Client: The target is acyl carrier protein: MKPTHAQIVSGIVQLVREATADWDLDLEDLGPDSKLVADLCFSSVDFVHLVASVEMRYGRKLQFEKLLIRDGAYRTELTVGELAQFVDDEYDHESQGPRPA

The starting antibody Fv is: VH: EVQLQQSGPELVKPGASVKVSCKASGYNSTINAAYWVKQNHGESLEWIAYIRKPGGKAFYNQKFQGKATVTLDKSSSTAFMHLNSLTSEDSAVYYCARGELVLGFWGQGTLVTVSA VL: QAVVTQESALTTSPGETVTLTCRSSTGAITRLNVVNWVQEKPDHLFSGLIGVFNIRFPGVPARFSGSLTGDKAVLTITGAQTEDEAIYFCALLGPDSAVFGGGTKLTVL

Computed backbone of the complex, before any changes:
Amino acid sequence: MKPTHAQIVSGIVQLVREATADWDLDLEDLGPDSKLVADLCFSSVDFVHLVASVEMRYGRKLQFEKLLIRDGAYRTELTVGELAQFVDDEYDHESQGPRPA
Amino acid sequence: EVQLQQSGPELVKPGASVKVSCKASGYNSTINAAYWVKQNHGESLEWIAYIRKPGGKAFYNQKFQGKATVTLDKSSSTAFMHLNSLTSEDSAVYYCARGELVLGFWGQGTLVTVSA
Amino acid sequence: QAVVTQESALTTSPGETVTLTCRSSTGAITRLNVVNWVQEKPDHLFSGLIGVFNIRFPGVPARFSGSLTGDKAVLTITGAQTEDEAIYFCALLGPDSAVFGGGTKLTVL
């Protein structure tokens, strides 16, 4: 059963809060507008760990390369809300992954 | 686009110290993590250190424990690596690389030459 | 300590497809590993080619692609060019470490 958009947003915010709990950051305003790099100091390793948590929570492998490419260019920033929207949009699209070939 | 500008070449005597800087500039120039890498005479790359601001400390290749010290200054968007007690074995090109959302930005390298 | 293993050298010709491999001593390389492919051209000119999720960095020609095959990471150059003659490094980036492979010297004759 697919969760609602609001449930997905709440779930992603919670996963981000858990991922950053030990980072000595001020998380009082953590929400969908929070920026992973500028506000939360994510590295690519941190992002991959978050992706793993997202996939575990929802039991799905998603094509996160689609999230990181926008208008033919890769992104250097991403909000929590954008990640949640991606999960919502792609929820029923199982990853084809480079491994299945 | 982010650019990484490293400090210029160093010619020093044995026993000296050097401090290599790596400044991020351009669009979205935040620096939250940095990797430092040594290349000996155009050969393989050795990882020296990784530092990340969240969770807050540097991790070192055991081979470079006590030789290298790395820091980040987020306010100036600059990573630093200090090398102490230099010997001819430390003569190399040193690189920084950033590990934000998409890793792939490398500095141009800093040549360090230790000459008696 | 993890060891990352690459072919030491490969030779190809212009227009041919060549495949470079990257293995970890600690286990299979999966889509949830942070794998980077880096090109070194003469005079220490390092350029990132492929990053996490096999994303090609901006400005990297489309002939370069990354994939995972079996337990290893793979860099494929489809239709190699003479300017692709370079050393190609694979790196595995972890939460508290990084490991570089020995590099593959690609010759294009």
């Amino acid at each position: 059963m697919k969760p609602t958009h609001a449930q997905i947003v709440s779930g992603i915010v919670q996963l981000v809060r858990e991922a950053t709990a030990d980072w000595d950051l001020d998380l009082e305003d953590l929400g969908p507008d929070s920026k992973l790099v500028a506000d939360l100091c994510f590295s690519s390793v941190d992002f991959v760990h978050l992706v793993a948590s997202v996939e575990m929570r929802y039991g799905r492998k998603l094509q996160f390369e689609k999230l990181l490419i926008r208008d033919g260019a890769y992104r250097t920033e991403l909000t929590v809300g954008e990640l949640a929207q991606f999960v919502d949009d792609e929820y029923d699209h199982e990853s084809q992954g480079p491994r299945p070939a | 686009e982010v650019q990484l500008q490293q400090s210029g070449p160093e010619l020093v005597k044995p026993g000296a110290s050097v401090k290599v800087s790596c400044k991020a500039s351009g669009y979205n120039s935040t620096i939250n993590a940095a990797y430092w890498v040594k290349q000996n005479h155009g050969e393989s790359l050795e990882w020296i250190a990784y530092i990340r601001k969240p969770g807050g400390k540097a991790f070192y290749n055991q081979k470079f424990q006590g030789k290298a010290t790395v820091t980040l200054d987020k306010s100036s968007s600059t990573a630093f690596m200090h090398l102490n007690s230099l010997t001819s074995e430390d003569s190399a090109v040193y690189y920084c690389a950033r590990g934000e959302l998409v890793l792939g930005f490398w500095g141009q390298g800093t040549l360090v030459t230790v000459s008696a | 300590q993890a060891v990352v293993t690459q072919e030491s050298a490969l030779t190809t010709s212009p227009g041919e497809t060549v495949t470079l491999t990257c293995r970890s001593s600690t286990g299979a390389i999966t889509r949830l590993n942070v794998v980077n492919w880096v090109q070194e051209k003469p005079d220490h000119l390092f350029s990132g080619l492929i990053g996490v999720f096999n994303i090609r960095f901006p400005g990297v020609p489309a002939r370069f692609s990354g994939s995972l095959t079996g337990d290893k990471a793979v860099l494929t150059i489809t239709g190699a060019q003479t300017e692709d003659e370079a050393i190609y490094f694979c790196a595995l980036l972890g939460p508290d470490s990084a490991v570089f492979g020995g590099g593959t010297k690609l010759t294009v004759l």

Consultant: Every structure and every effect on binding described here is computed, not measured.

Client: The first trial is heavy-chain G99D/light-chain G94L, numbering sequentially along each chain. G99 has a backbone hydrogen bond with target S44, and G94 grazes target V45. Is this variant a poorer binder than the start?

Consultant: No, it is predicted to bind better, and it becomes the incumbent, the design on which further mutations are made. D99 rests against target S43 and S44, hydrogen-bonding to the backbone and side chain of S44, while L94 still only grazes V45. Aspartate plausibly suits these polar serines, but neither mutation can take sole credit.

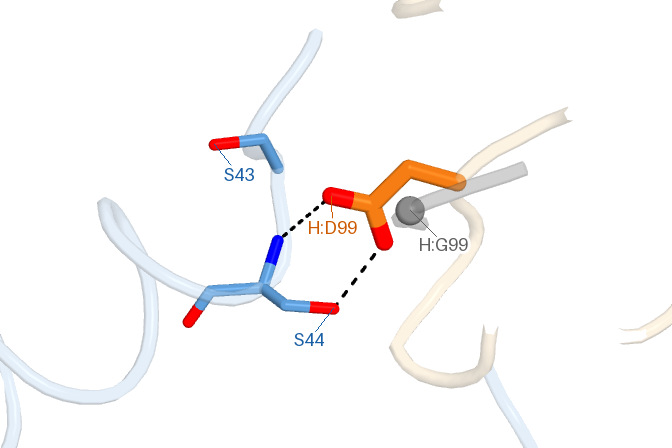
Heavy-chain G99D beside target S43 and S44, with the old side chain gray, the new one orange and the target blue. Throughout, dashed lines are the polar contacts of just the one model drawn; the description keeps to bonds found in a majority of the models.

Client: Heavy-chain R52 lies against target W23 and forms a salt bridge with D46; light-chain P95 touches target V45. If the incumbent acquires R52I/P95R, which way does binding move?

Consultant: Sharply downward, by prediction. I52 hardly reaches target C41, while R95 takes over the contacts with W23 and D46. Supplying that salt bridge from another loop apparently cannot replace the original arrangement.

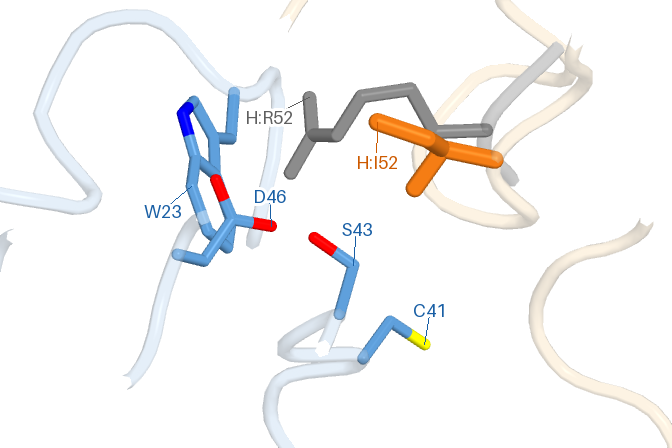
Heavy-chain R52I with target W23, C41, S43 and D46.

Client: Evaluate heavy-chain A34M/G56Q against the incumbent. Neither original residue has a steady contact with the target.

Consultant: It is expected to outperform the incumbent, and both mutations are carried forward. Neither new residue has a steady contact either, so direct contacts do not explain the gain. Heavy-chain N32 adds a hydrogen bond to the backbone of target F42, and heavy-chain D99 now bonds to target S44 through its own backbone, giving up some packing. The effect may come indirectly, through loop positioning.

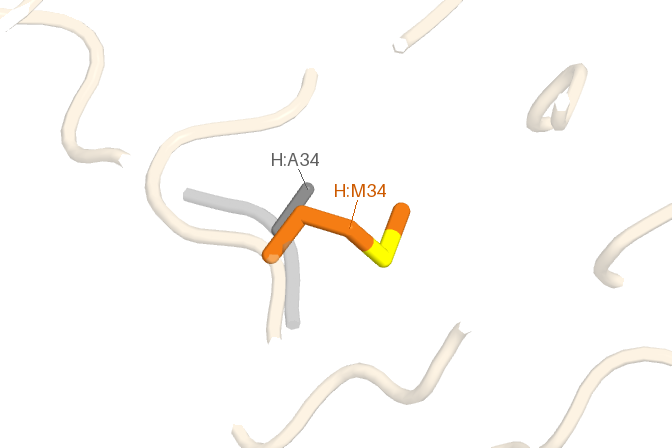
Heavy-chain A34M, with no target residue close enough to draw.

Client: Heavy-chain K53 touches target C41, and light-chain V52 skims target S44, V48 and L68. Is the K53I/V52M variant a poorer binder than the incumbent?

Consultant: Yes, it is predicted to be much poorer. M52 settles against target F47, V48, F64 and L68, but I53 loses contact, and the backbones of heavy-chain D99 and L101 lose their hydrogen bonds to target S44. The added hydrophobic contact seemingly cannot repay those losses.

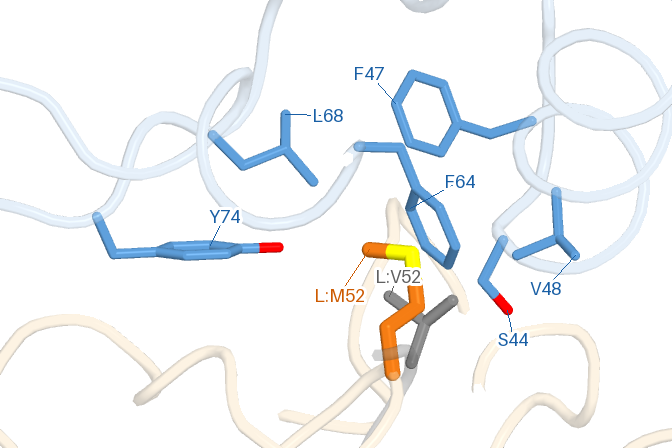
Light-chain V52M with target F47, V48, F64 and L68.

Client: Suppose the incumbent acquires heavy-chain R52H/light-chain L32V. R52 engages target W23 and D46, and L32 sits against target V48 and A52. Where does binding go?

Consultant: Far downward, in the prediction. H52 keeps W23 and hydrogen-bonds to target D46 and the C41 backbone, but the salt bridge is gone. V32 scarcely reaches V48. Both the lost charge pairing and the shorter hydrophobic side chain may contribute.

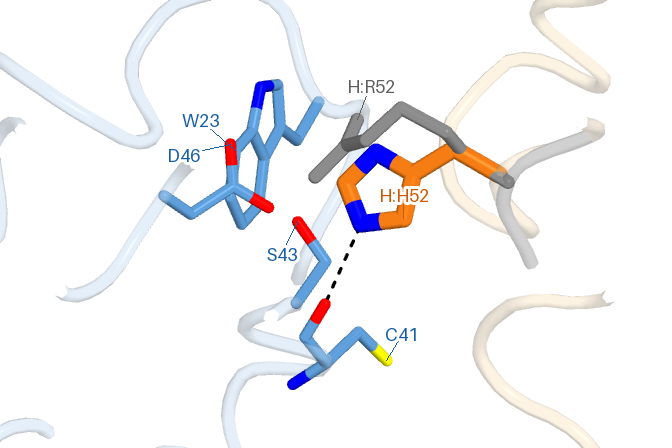
Heavy-chain R52H with target W23, C41, S43 and D46.

Client: How does light-chain R31S/F53L compare with the incumbent? R31 forms a salt bridge with target E55 and a hydrogen bond to the L62 backbone. F53 nestles among target F47, V51, F64 and L68.

Consultant: It is expected to underperform by a wide margin. S31 merely brushes target V48, and L53 retains only F64. Serine lacks arginine's reach and charge, and leucine probably covers this hydrophobic patch less fully than an aromatic ring.

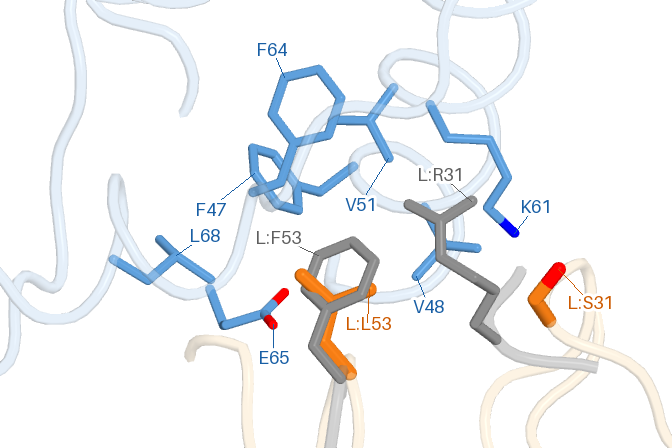
Light-chain R31S/F53L with target F47, V48, V51, F64 and L68.

Client: Is heavy-chain R52Q/light-chain I55L a poorer binder than the incumbent? R52 contacts target W23 and D46, while I55 lies against target E65, L68, I69 and Y74.

Consultant: Yes, its predicted binding is poorer. Q52 has no steady contact, and L55 keeps only L68. Neutral glutamine cannot form the salt bridge, and leucine's different branching may fit this surface less well.

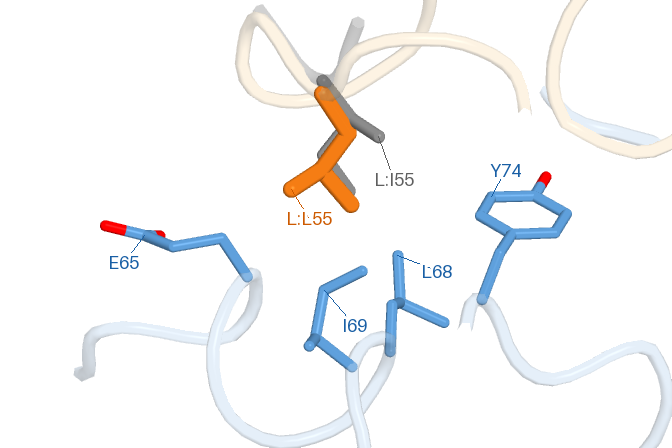
Light-chain I55L with target E65, L68, I69 and Y74.

Client: Light-chain F53 covers target F47, V51, F64 and L68, and light-chain L93 grazes target V45. Which way does binding move with F53L/L93I?

Consultant: Steeply downward, as modelled. I93 makes firmer contact with V45, while L53 holds F47, F64 and L68 but loses V51. Both trials containing F53L fare badly, which suggests that the ring matters, although each includes another mutation.

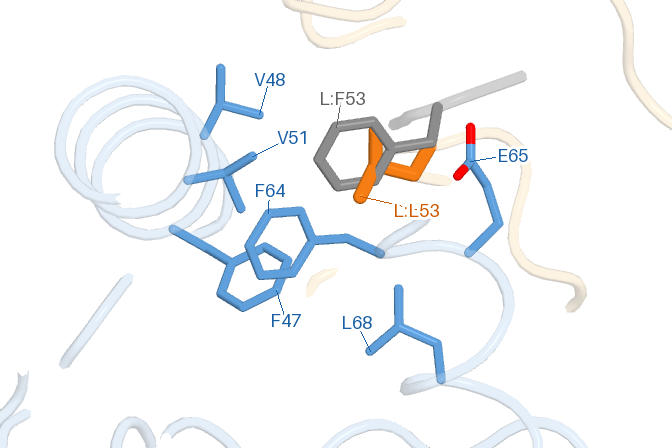
Light-chain F53L with target F47, V51, F64 and L68.

Client: Assess heavy-chain R52H/light-chain P95Y. In the incumbent, R52 meets target W23 and D46, and P95 rests on target V45.

Consultant: It is predicted to fall short of the incumbent. H52 again touches W23 and hydrogen-bonds to target D46 and the C41 backbone, while Y95 only skims V45. A mostly neutral histidine seems an incomplete substitute for arginine, and tyrosine may fit less neatly than compact proline.

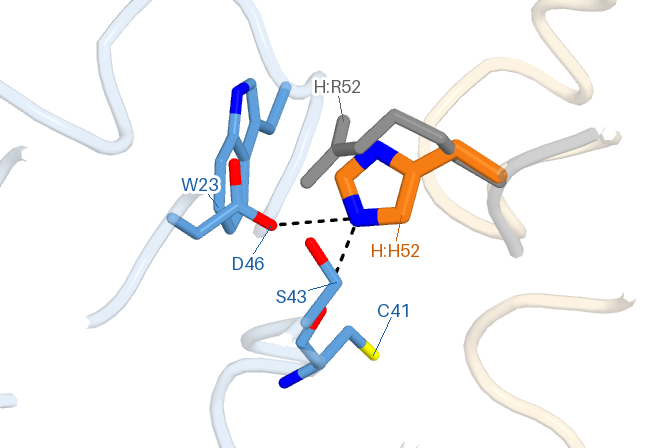
Heavy-chain R52H near target W23, C41, S43 and D46.

Client: Light-chain L32 touches target V48 and A52, and light-chain L93 only just reaches target V45. Does L32F/L93V bind more poorly than the incumbent?

Consultant: Yes, much more poorly, by prediction. F32 keeps V48 and A52 and adds target E55, and V93 sits against V45, so the local contacts do not explain the drop. Heavy-chain N32 and D99 lose hydrogen bonds to target F42 and S44, respectively, perhaps because the antibody sits differently.

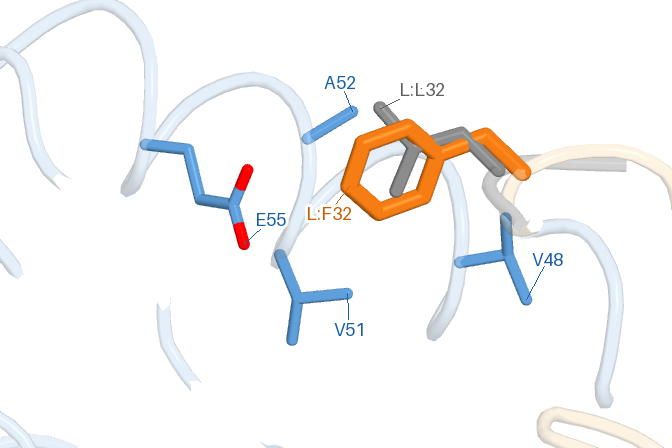
Light-chain L32F with target V48, V51, A52 and E55.

Client: What happens to binding if the incumbent takes on light-chain R31S/L32Q? R31 holds target E55 and the L62 backbone, and L32 covers target V48 and A52.

Consultant: It is expected to fall. Both new residues merely brush V48. The likely costs are the missing salt bridge and a polar glutamine facing a nonpolar stretch of helix.

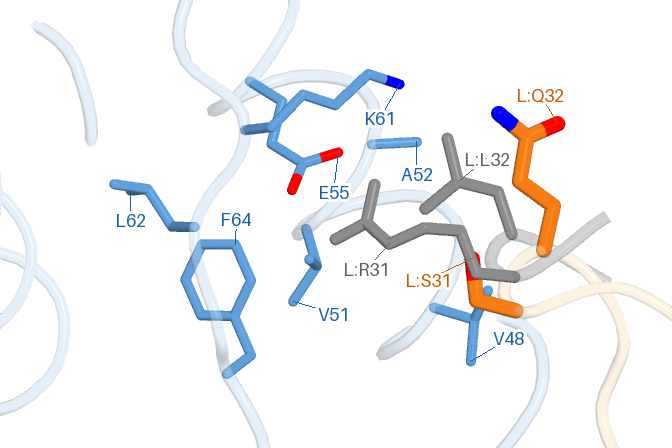
Light-chain R31S/L32Q with target V48, A52, E55 and L62.

Client: Evaluate heavy-chain Y27N/L101R. Y27 touches and hydrogen-bonds to target T76. L101 lies against target V37 and F47, with its backbone bonded to S44.

Consultant: It underperforms the incumbent in the prediction. N27 has no steady contact. R101 keeps the S44 bond but leaves V37 and F47, instead touching target L68 and hydrogen-bonding to the R75 backbone. These new contacts probably do not make up for the lost hydrophobic packing and the lost bond to T76.

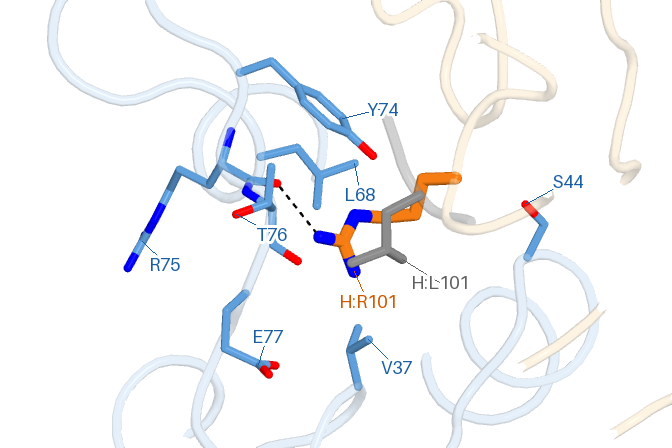
Heavy-chain L101R with target V37, S44, L68 and R75.

Client: Heavy-chain Y35 grazes target V45, and light-chain I55 contacts target E65, L68, I69 and Y74. Is Y35L/I55F a poorer binder than the incumbent?

Consultant: Yes, its computed binding is far poorer. L35 has no steady contact, and F55 keeps L68, I69 and Y74 but loses E65. Contacts also shift elsewhere, with heavy-chain K53 replacing R52 against target W23. The local losses look modest, so a broader rearrangement may be responsible.

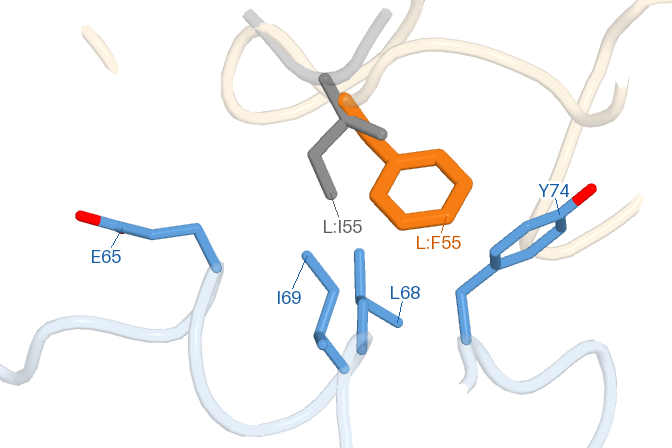
Light-chain I55F with target E65, L68, I69 and Y74.

Client: Imagine the incumbent with heavy-chain R52I/light-chain N33S. R52 engages target W23 and D46, whereas N33 hardly touches target V48. Which direction does binding take?

Consultant: Strongly downward, according to the prediction. Neither new residue keeps a steady contact. Since N33 offers so little direct contact, losing the arginine is the likelier cause, though a role for N33 in shaping its loop cannot be excluded.

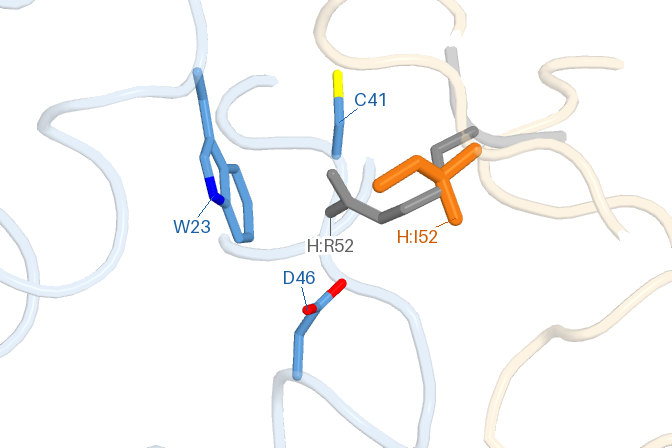
Heavy-chain R52I with target W23, C41 and D46.

Client: How does heavy-chain L103I/light-chain L94G measure up to the incumbent? L103 rests on target T76, and L94, which here returns to its starting glycine, skims target V45.

Consultant: It is predicted to bind less well. I103 still touches T76 and G94 still skims V45, so their own contacts offer no explanation. The backbones of heavy-chain D99 and L101 lose their bonds to target S44, suggesting that one or both leucines help position that loop.

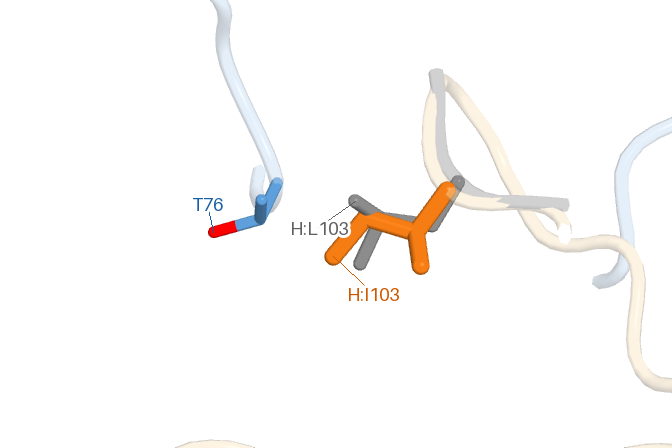
Heavy-chain L103I with target T76.

Client: Which design is best overall?

Consultant: The one carrying heavy-chain A34M/G56Q/G99D and light-chain G94L. It is predicted to bind far better than the start, and its interface is modelled with confidence. Its sequence is: VH: EVQLQQSGPELVKPGASVKVSCKASGYNSTINAMYWVKQNHGESLEWIAYIRKPGQKAFYNQKFQGKATVTLDKSSSTAFMHLNSLTSEDSAVYYCARDELVLGFWGQGTLVTVSA VL: QAVVTQESALTTSPGETVTLTCRSSTGAITRLNVVNWVQEKPDHLFSGLIGVFNIRFPGVPARFSGSLTGDKAVLTITGAQTEDEAIYFCALLLPDSAVFGGGTKLTVL

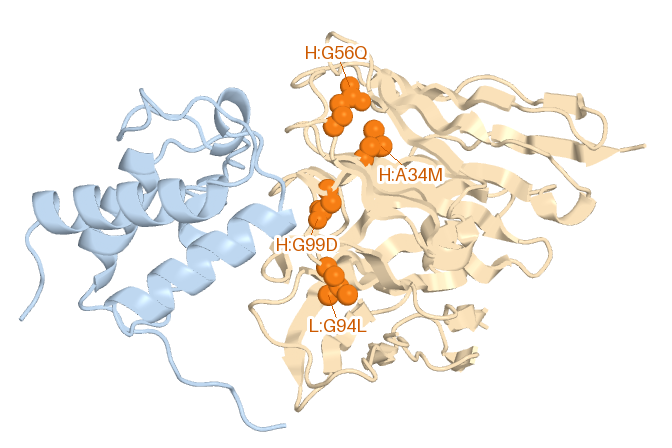
The whole final complex, with the target pale blue, the binder pale orange and the side chains that differ from the start as orange spheres.

Client: What does this target want from a binder?

Consultant: The predictions favor close-fitting hydrophobic side chains over the target's helices. That means an aromatic ring at light-chain F53 for target F47, V51, F64 and L68, and aliphatic residues at light-chain L32 for target V48 and A52, light-chain I55 for target L68 and I69, and heavy-chain L101 for target V37 and F47.

Around these, they favor long, positive side chains facing the target's acids: heavy-chain R52 for D46 and light-chain R31 for E55. They also favor hydrogen bonds from heavy-chain D99 to target S44, heavy-chain N32 to the target's V37 and F42 backbone, and heavy-chain Y27 to target T76. Heavy-chain M34 and Q56 and light-chain L94 are worth keeping despite little or no direct contact.

Because the mutations come in pairs, each single-position preference is an inference. With that limit, the predictions argue against replacing those arginines, reshaping the fitted hydrophobic residues or making them polar, and adding packing at the expense of the hydrogen bonds around target S44.